Engineer: The target is a DJ-1/PfpI family protein from Pseudomonadota, possibly a single domain of it: MSPPRPHQVVAIAYDRLCTFEFGCVTELFALERPELGVDWYRFAVCAIEPGPLRAAGGITVSAPHKLAMLDRADTIIIPGWRDPDELPPAALLKKLRAAYARGARLCSIC

The starting binder is a nanobody: QVQLQESGGGLVQAGGSLRLSCAASGRTDSINSMGWFRKAPGKEREFVAAIIFAIEMLYYADSVKGRFAFSRDNAKNTVYLQMNSLKPEDTAVYYCVAAKKFSLLVVLAAIYDYWGQGTQVTVSS

Structure prediction before any mutation:
């Protein structure tokens, strides 16, 4: 019998990244907090698009995981969005729809 | 432009049910979310329920979860709010709302571009 898996939190990274909102997510979820004595979730970042992802200040970022990581997520965090007039890419919307259908939580920060 | 037409409001006793309808017309292919807000006398406008079409996500305010059910009829560009187990606290004008843009922040009134005229729901004790 396999042990229960930890709650998987996945944040997305995208081209023209909202760097402040993304930083808030990583400050909350990615920093190790051994003084709190908590270990009931895992945190990962996935890129929703290929290639280097542009962010504020002329930097680029990359993420360790690809869009398929969302299939494993119990919570998905969308840290802002690059353009409120732009519908997210169809591949991302498909993953979000599937995640919602299986009971994952979808969260956003703006 | 999008126009929203609400119907189905009325007077009902506590514990009763009503079904609200909202028909959308005009450039409805541009709509990404629809939902319901309500305004009671002496209270601020509050979120009730919404659907995000692109991901088929339904979201309900905690105060109505389990009692209200949101549904849609794509062929008619119509959404419904089935309101069961109504309480006097549900008394309000109910507004149909629609947004052009994708957003998970469906509880925020500011994301909605179009608002219906409102339909009165009165729940007597």
């Amino acid at each position: 019998m396999s042990p229960p898996r930890p709650h998987q939190v996945v944040a997305i990274a995208y081209d023209r990244l909202c760097t402040f909102e993304f930083g808030c997510v990583t400050e909350l979820f990615a920093l190790e907090r051994p003084e709190l004595g908590v270990d009931w979730y895992r945190f990962a970042v996935c890129a929703i698009e290929p290639g280097p992802l542009r962010a504020a200040g002329g930097i680029t970022v990359s993420a360790p995981h690809k869009l398929a990581m969302l299939d494993r997520a119990d919570t998905i965090i969308i840290p802002g969005w690059r353009d409120p007039d732009e519908l997210p890419p169809a591949a991302l919307l498909k993953k979000l729809r599937a995640a919602y259908a299986r009971g994952a939580r979808l969260c956003s920060i703006c | 432009q999008v126009q929203l037409q609400e119907s189905g409001g009325g007077l009902v006793q506590a514990g009763g049910s009503l079904r609200l309808s909202c028909a959308a017309s005009g450039r409805t292919d541009s709509i990404n979310s629809m939902g319901w807000f309500r305004k009671a006398p002496g209270k601020e406008r509050e979120f009730v329920a919404a659907i995000i079409f692109a991901i088929e996500m339904l979201y309900y305010a905690d105060s109505v979860k389990g009692r209200f059910a949101f549904s849609r009829d794509n062929a008619k560009n119509t959404v419904y709010l089935q309101m069961n187990s109504l309480k006097p606290e549900d008394t309000a004008v109910y507004y149909c709302v629609a947004a052009k843009k994708f957003s998970l922040l469906v509880v925020l009134a500011a994301i909605y571009d179009y608002w219906g005229q409102g339909t009165q729901v009165t729940v007597s004790s």

Where do they meet?

Analyst: Numbering runs sequentially along each chain, without an antibody scheme. The binder's CDR2 lies against a target helix carrying L93, R97 and Y100. CDR3 reaches the target's loop around L87 and its strand residues I78 and L106 to S108. All structures and outcomes here are computed predictions, unconfirmed by experiment.

Engineer: The template is the best design so far, initially the starting one. What does I55Q+F102W do to it?

Analyst: Binder I55 rests on target L93, L96 and R97, and binder F102 on target L87, P88 and L93. The variant comes out far behind in the prediction, with no reliable placement. A polar glutamine may suit the leucines poorly, but the two effects cannot be separated here.

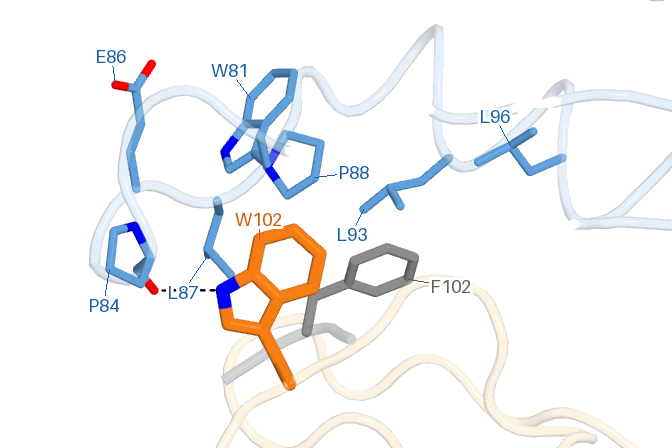
Binder F102W near target W81, L87, P88 and L93, with the old side chain gray, the new one orange and target residues blue. In every panel, a dashed line is a polar contact in that particular model; the discussion ignores those that don't recur across predictions.

Engineer: How about M57Y+L58G in CDR2?

Analyst: Both positions meet target Y100, M57 through packing and L58 through a backbone hydrogen bond. The pair is predicted to weaken binding greatly, and the pose becomes uncertain. Tyrosine might be too bulky, or glycine might loosen the backbone that makes the bond.

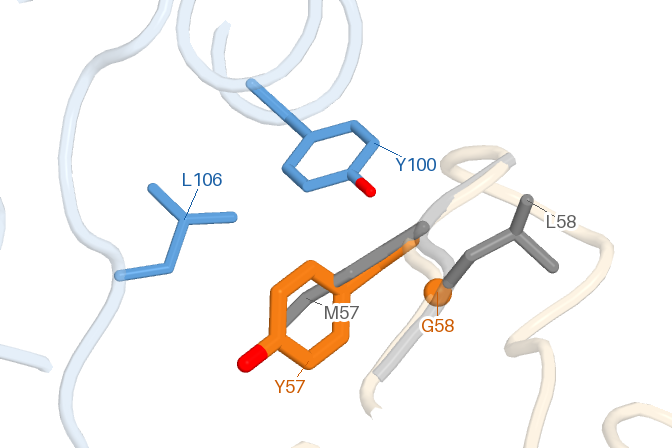
Binder M57Y+L58G, overlaid on the template's pose, beside target Y100 and L106.

Engineer: And E56I+L104V?

Analyst: Binder E56 leans on target R97, while binder L104 sits among target I78, L106, C107 and S108. This variant underperforms badly in silico and has no dependable pose. Valine may be too short to reach the strands, although losing glutamate beside an arginine could also matter.

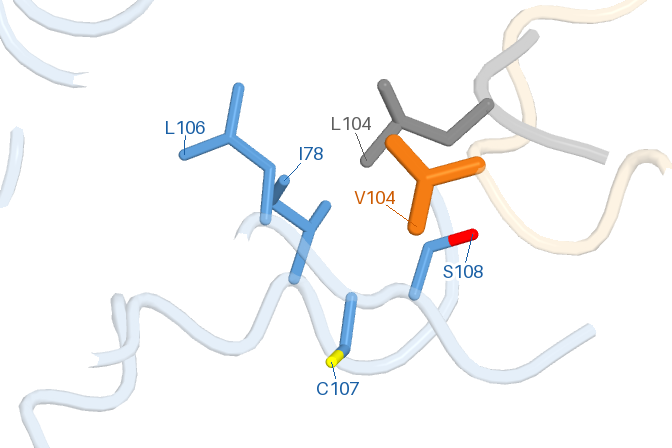
Binder L104V with target I78, L106, C107 and S108.

Engineer: What happens with L105N alone?

Analyst: Binder L105 contacts target S108 and C110. The substitution comes out ahead in the prediction and enters the template. Asparagine forms a hydrogen bond to target S108, suggesting that a small polar group suits this spot.

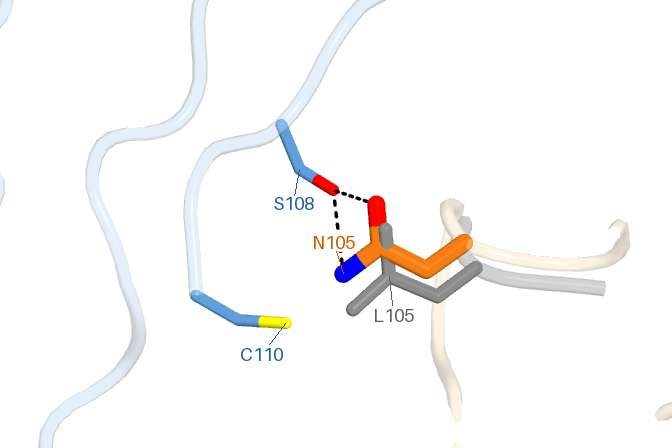
Binder L105N beside target S108 and C110.

Engineer: With N105 in place, what does E56Y+M57F do?

Analyst: Binder E56 only grazes target R97 and Y100, and binder M57 lies against target Y100 and L106. The variant falls far behind in the prediction, leaving no trustworthy contacts to read. Two rigid rings may crowd a surface that accommodates flexible side chains.

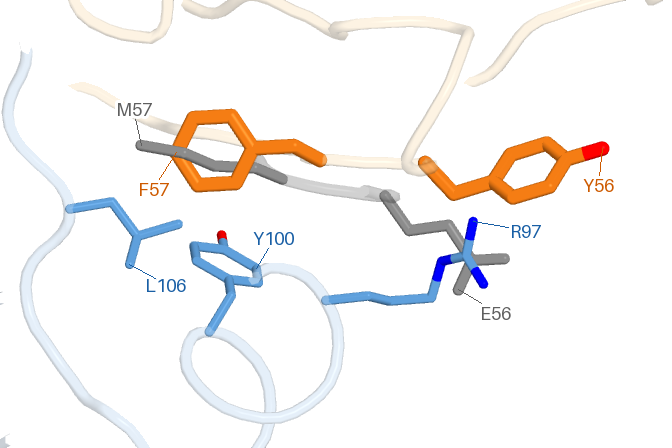
Binder E56Y+M57F with target R97, Y100 and L106.

Engineer: What about F102W+A110K?

Analyst: Binder F102 touches target L87, P88 and L93, while binder A110 has no lasting contact. The pair is predicted to strengthen binding, and both substitutions are carried forward. W102 meets target W81, P88, L93 and L96, and its backbone hydrogen-bonds to that of target P84. Binder K110 finds no steady partner, and binder N105 loses its bond to target S108.

The larger ring plausibly fills this hydrophobic patch better, though its effect is not isolated. The result also casts suspicion on glutamine in the earlier I55Q+F102W.

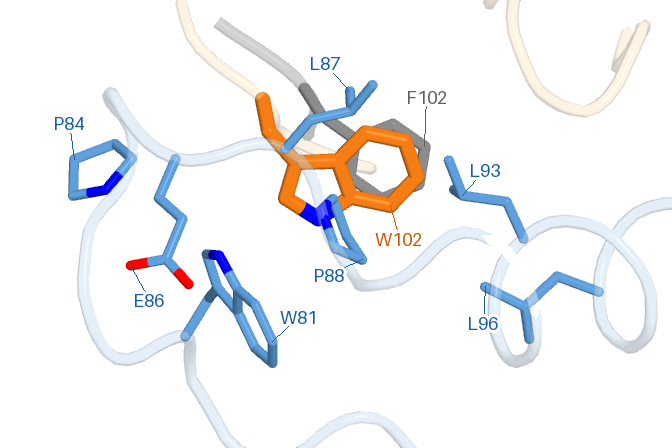
Binder F102W among target W81, P84, L87, P88, L93 and L96.

Engineer: How does I55E+W102V compare with that template?

Analyst: Binder I55 still covers target L93, L96 and R97, and binder W102 shares those leucines within the patch just described. Predicted binding weakens sharply, and no pose is convincing. A charge beside leucines and the loss of a large ring could each undermine the packing.

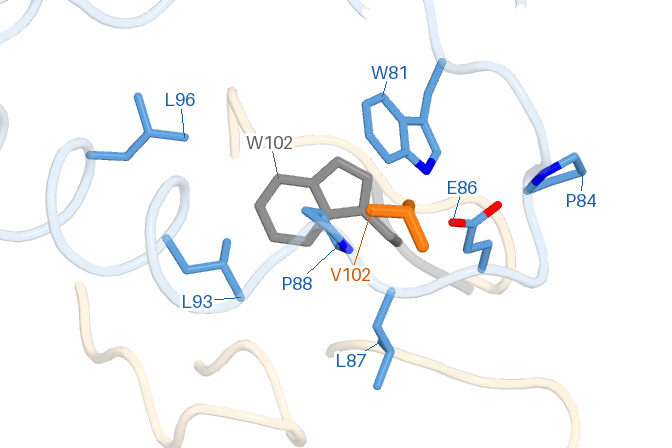
Binder W102V among target W81, P84, P88, L93 and L96.

Engineer: And I55V+N105G?

Analyst: Binder I55 has those same helix contacts, while binder N105 now only brushes target S108 and C110. The variant underperforms in silico. V55 retains just target L96 and G105 remains marginal, although binder W102 gains target L87. The shorter valine probably covers the helix less well, but glycine's flexibility may contribute.

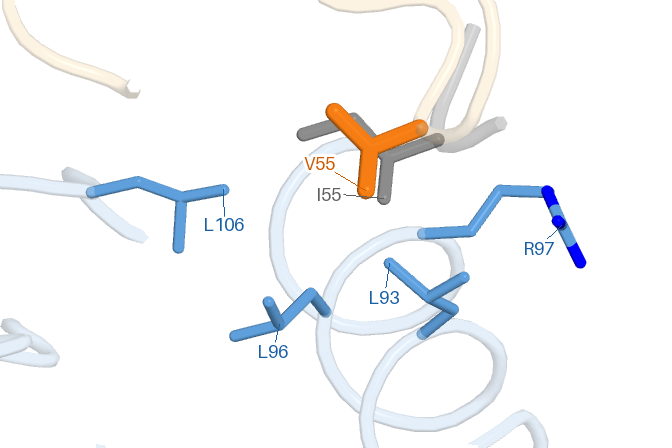
Binder I55V with target L93, L96, R97 and L106.

Engineer: What comes of L58S+L104N?

Analyst: Binder L58 makes its backbone bond to target Y100, and binder L104 touches target I78 and S108. The prediction puts this variant far behind. S58 preserves the backbone bond. N104 hydrogen-bonds to the backbone of target G80 and stays against target S108, adding a backbone bond there, while binder N105 settles onto target C110. The new bonds apparently cannot make up for the lost contact with target I78, though serine may share the blame.

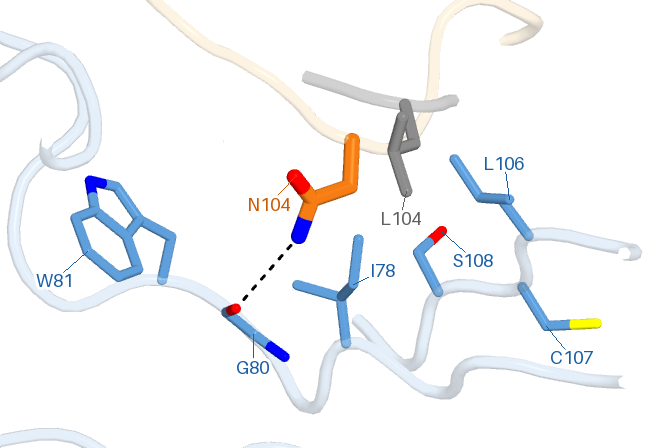
Binder L104N near target I78, G80, L106 and S108.

Engineer: In CDR1, what does S30R+N32R do?

Analyst: Binder S30 has no stable contact, and binder N32 just skims target L87. The pair outperforms the template in silico, so both arginines stay. R32 rests against target L87, perhaps through the nonpolar stretch of its side chain, while R30 has no regular partner. Positive charge might also complement target D85 and E86 nearby, but neither arginine shows a salt bridge.

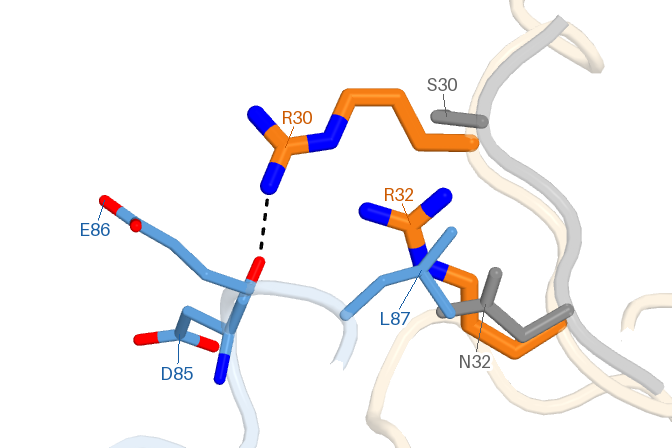
Binder S30R+N32R with target D85, E86 and L87.

Engineer: What about L104D by itself?

Analyst: Binder L104 nestles against target I78, L106 and S108. Aspartate is predicted to weaken binding greatly. Only the contact with target S108 survives. This single substitution shows that the position matters, probably because a short, charged side chain cannot cover hydrophobic strand residues and is costly to remove from water.

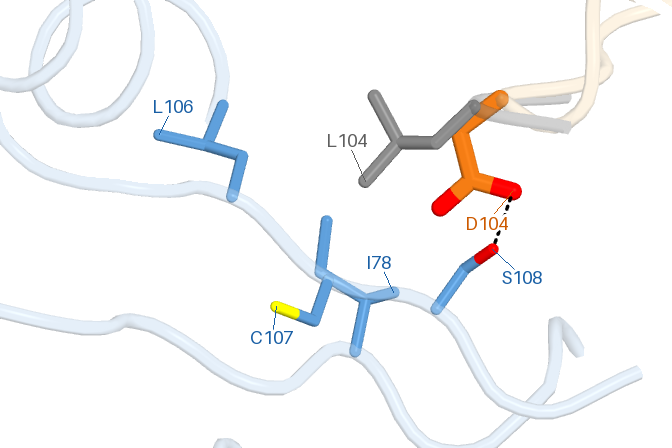
Binder L104D facing target I78, L106, C107 and S108.

Engineer: How does R32H+E56Q fare?

Analyst: Binder R32 lies on target L87, and binder E56 has only glancing contact with target R97 and Y100. The variant comes out behind in the prediction. H32 still meets target L87 and Q56 sits against target R97, so the contacts do not explain the loss. Each substitution removes a charge, which might matter at longer range.

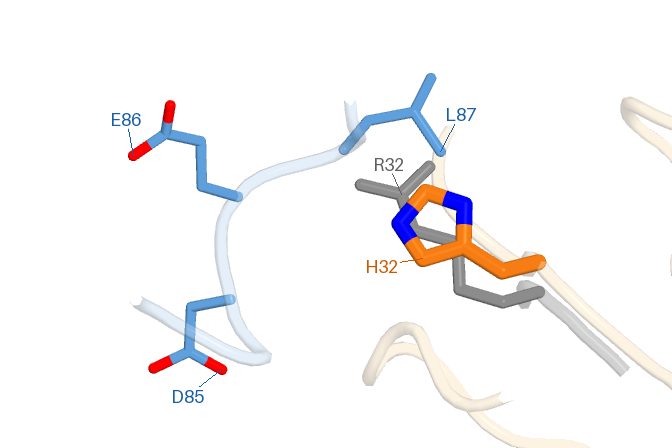
Binder R32H beside target D85, E86 and L87.

Engineer: And I55E+L104Y?

Analyst: Binder I55 covers target L93, L96 and R97, and binder L104 covers target I78, L106 and S108. The combination underperforms by a wide margin in silico, and the pose shifts. E55 keeps only target L93. Y104 reaches target I78, L96 and L106, with a backbone bond to S108. Elsewhere, binder A54 leaves target L93, and target P84 loses both its packing with binder K101 and its backbone bond with binder W102. Charge on the helix, bulk on the strands or both may displace the loops.

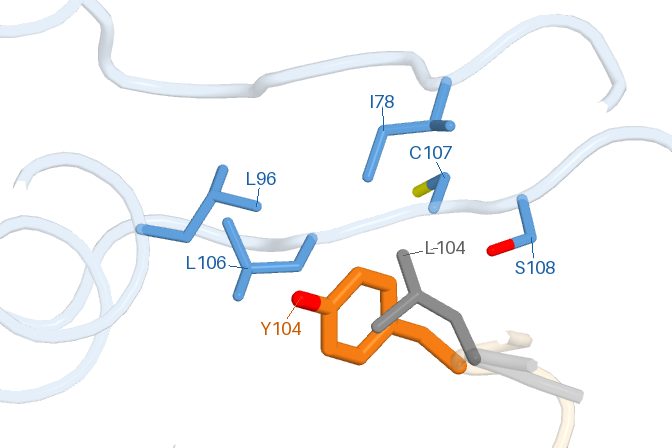
Binder L104Y with target I78, L96, L106 and S108.

Engineer: What does N105D change?

Analyst: Binder N105 makes faint contact with target S108 and C110. The variant comes out about level in the prediction, so the template keeps asparagine. D105 hydrogen-bonds to target S108, which suggests that this bond alone does not guarantee a gain.

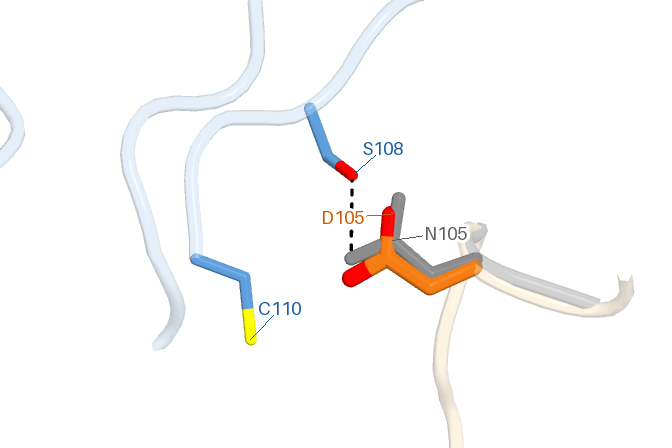
Binder N105D beside target S108 and C110.

Engineer: What about R32Y+W102H?

Analyst: Both binder residues touch target L87, and W102 also spans target W81, P88, L93 and L96, with its backbone bond to P84. Binding is predicted to weaken greatly, and the placement is unreliable. The smaller, more polar histidine likely fills that patch poorly, though tyrosine's part is unresolved.

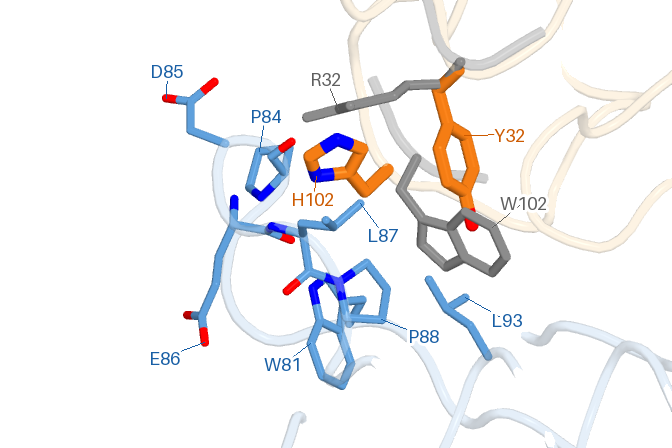
Binder R32Y+W102H near target W81, P84, L87, P88 and L93.

Engineer: And R30N on its own?

Analyst: Binder R30 has no persistent target contact. Predicted binding is essentially unchanged, and the template stays as it is. N30 finds no partner either, hinting that the earlier CDR1 gain owes more to position 32.

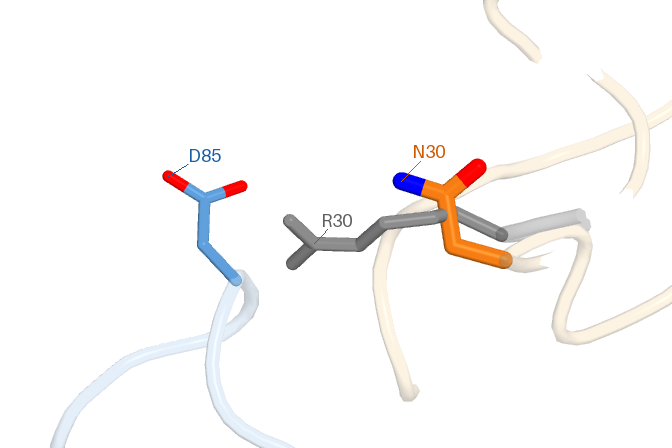
Binder R30N with target D85.

Engineer: How does L104Y+N105H do?

Analyst: Binder L104 sits against target I78, L106 and S108, while binder N105 lightly brushes target S108 and C110. The variant underperforms the template in silico. Y104 touches target I78, L96 and S108 but not L106, and H105 presses against target S108 and C110. The rings may fit the strands less well despite making contact, and either could be responsible.

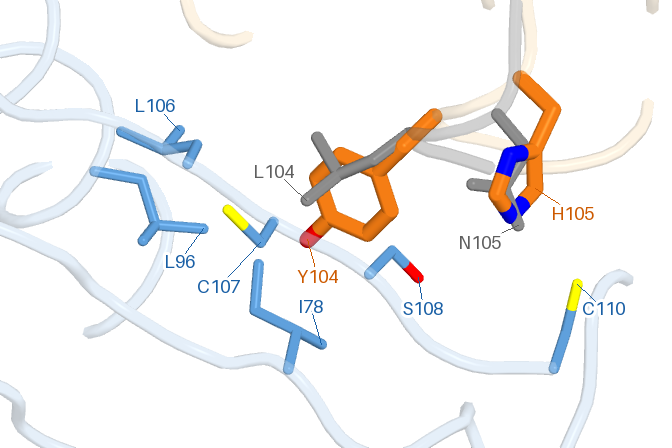
Binder L104Y+N105H with target I78, L96, L106, S108 and C110.

Engineer: Which design is best overall?

Analyst: The template carrying S30R+N32R+F102W+L105N+A110K comes out far ahead of the start in the prediction, with a confidently modelled interface. Its sequence is: QVQLQESGGGLVQAGGSLRLSCAASGRTDRIRSMGWFRKAPGKEREFVAAIIFAIEMLYYADSVKGRFAFSRDNAKNTVYLQMNSLKPEDTAVYYCVAAKKWSLNVVLAKIYDYWGQGTQVTVSS

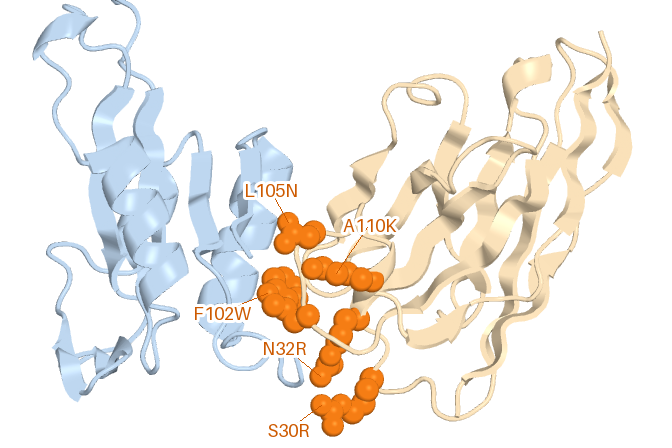
The whole final complex, with the target pale blue, the binder pale orange and side chains that differ from the start as orange spheres.

Engineer: So what does this target want from a binder?

Analyst: The predictions favor well-fitted hydrophobic side chains at binder positions 55, 102 and 104. That means isoleucine against target L93, L96 and R97, tryptophan between the target's loop and helix, and leucine against target I78 and L106. The evidence is most direct at 104, since the others change only in pairs.

Around that core, binder A54 and L58 make backbone bonds to target R97 and Y100 respectively, and flexible binder M57 covers target Y100 and L106. Binder R32 rests on target L87, while binder K101 touches target P84 and forms a salt bridge with target D85. Binder position 105 takes asparagine or aspartate about equally, and position 30 tolerates arginine or asparagine.

The predictions disfavor variants that put smaller, polar or charged side chains in the hydrophobic core, or aromatic rings at binder positions 57 or 104. They favor keeping that nonpolar packing over trading it for extra hydrogen bonds.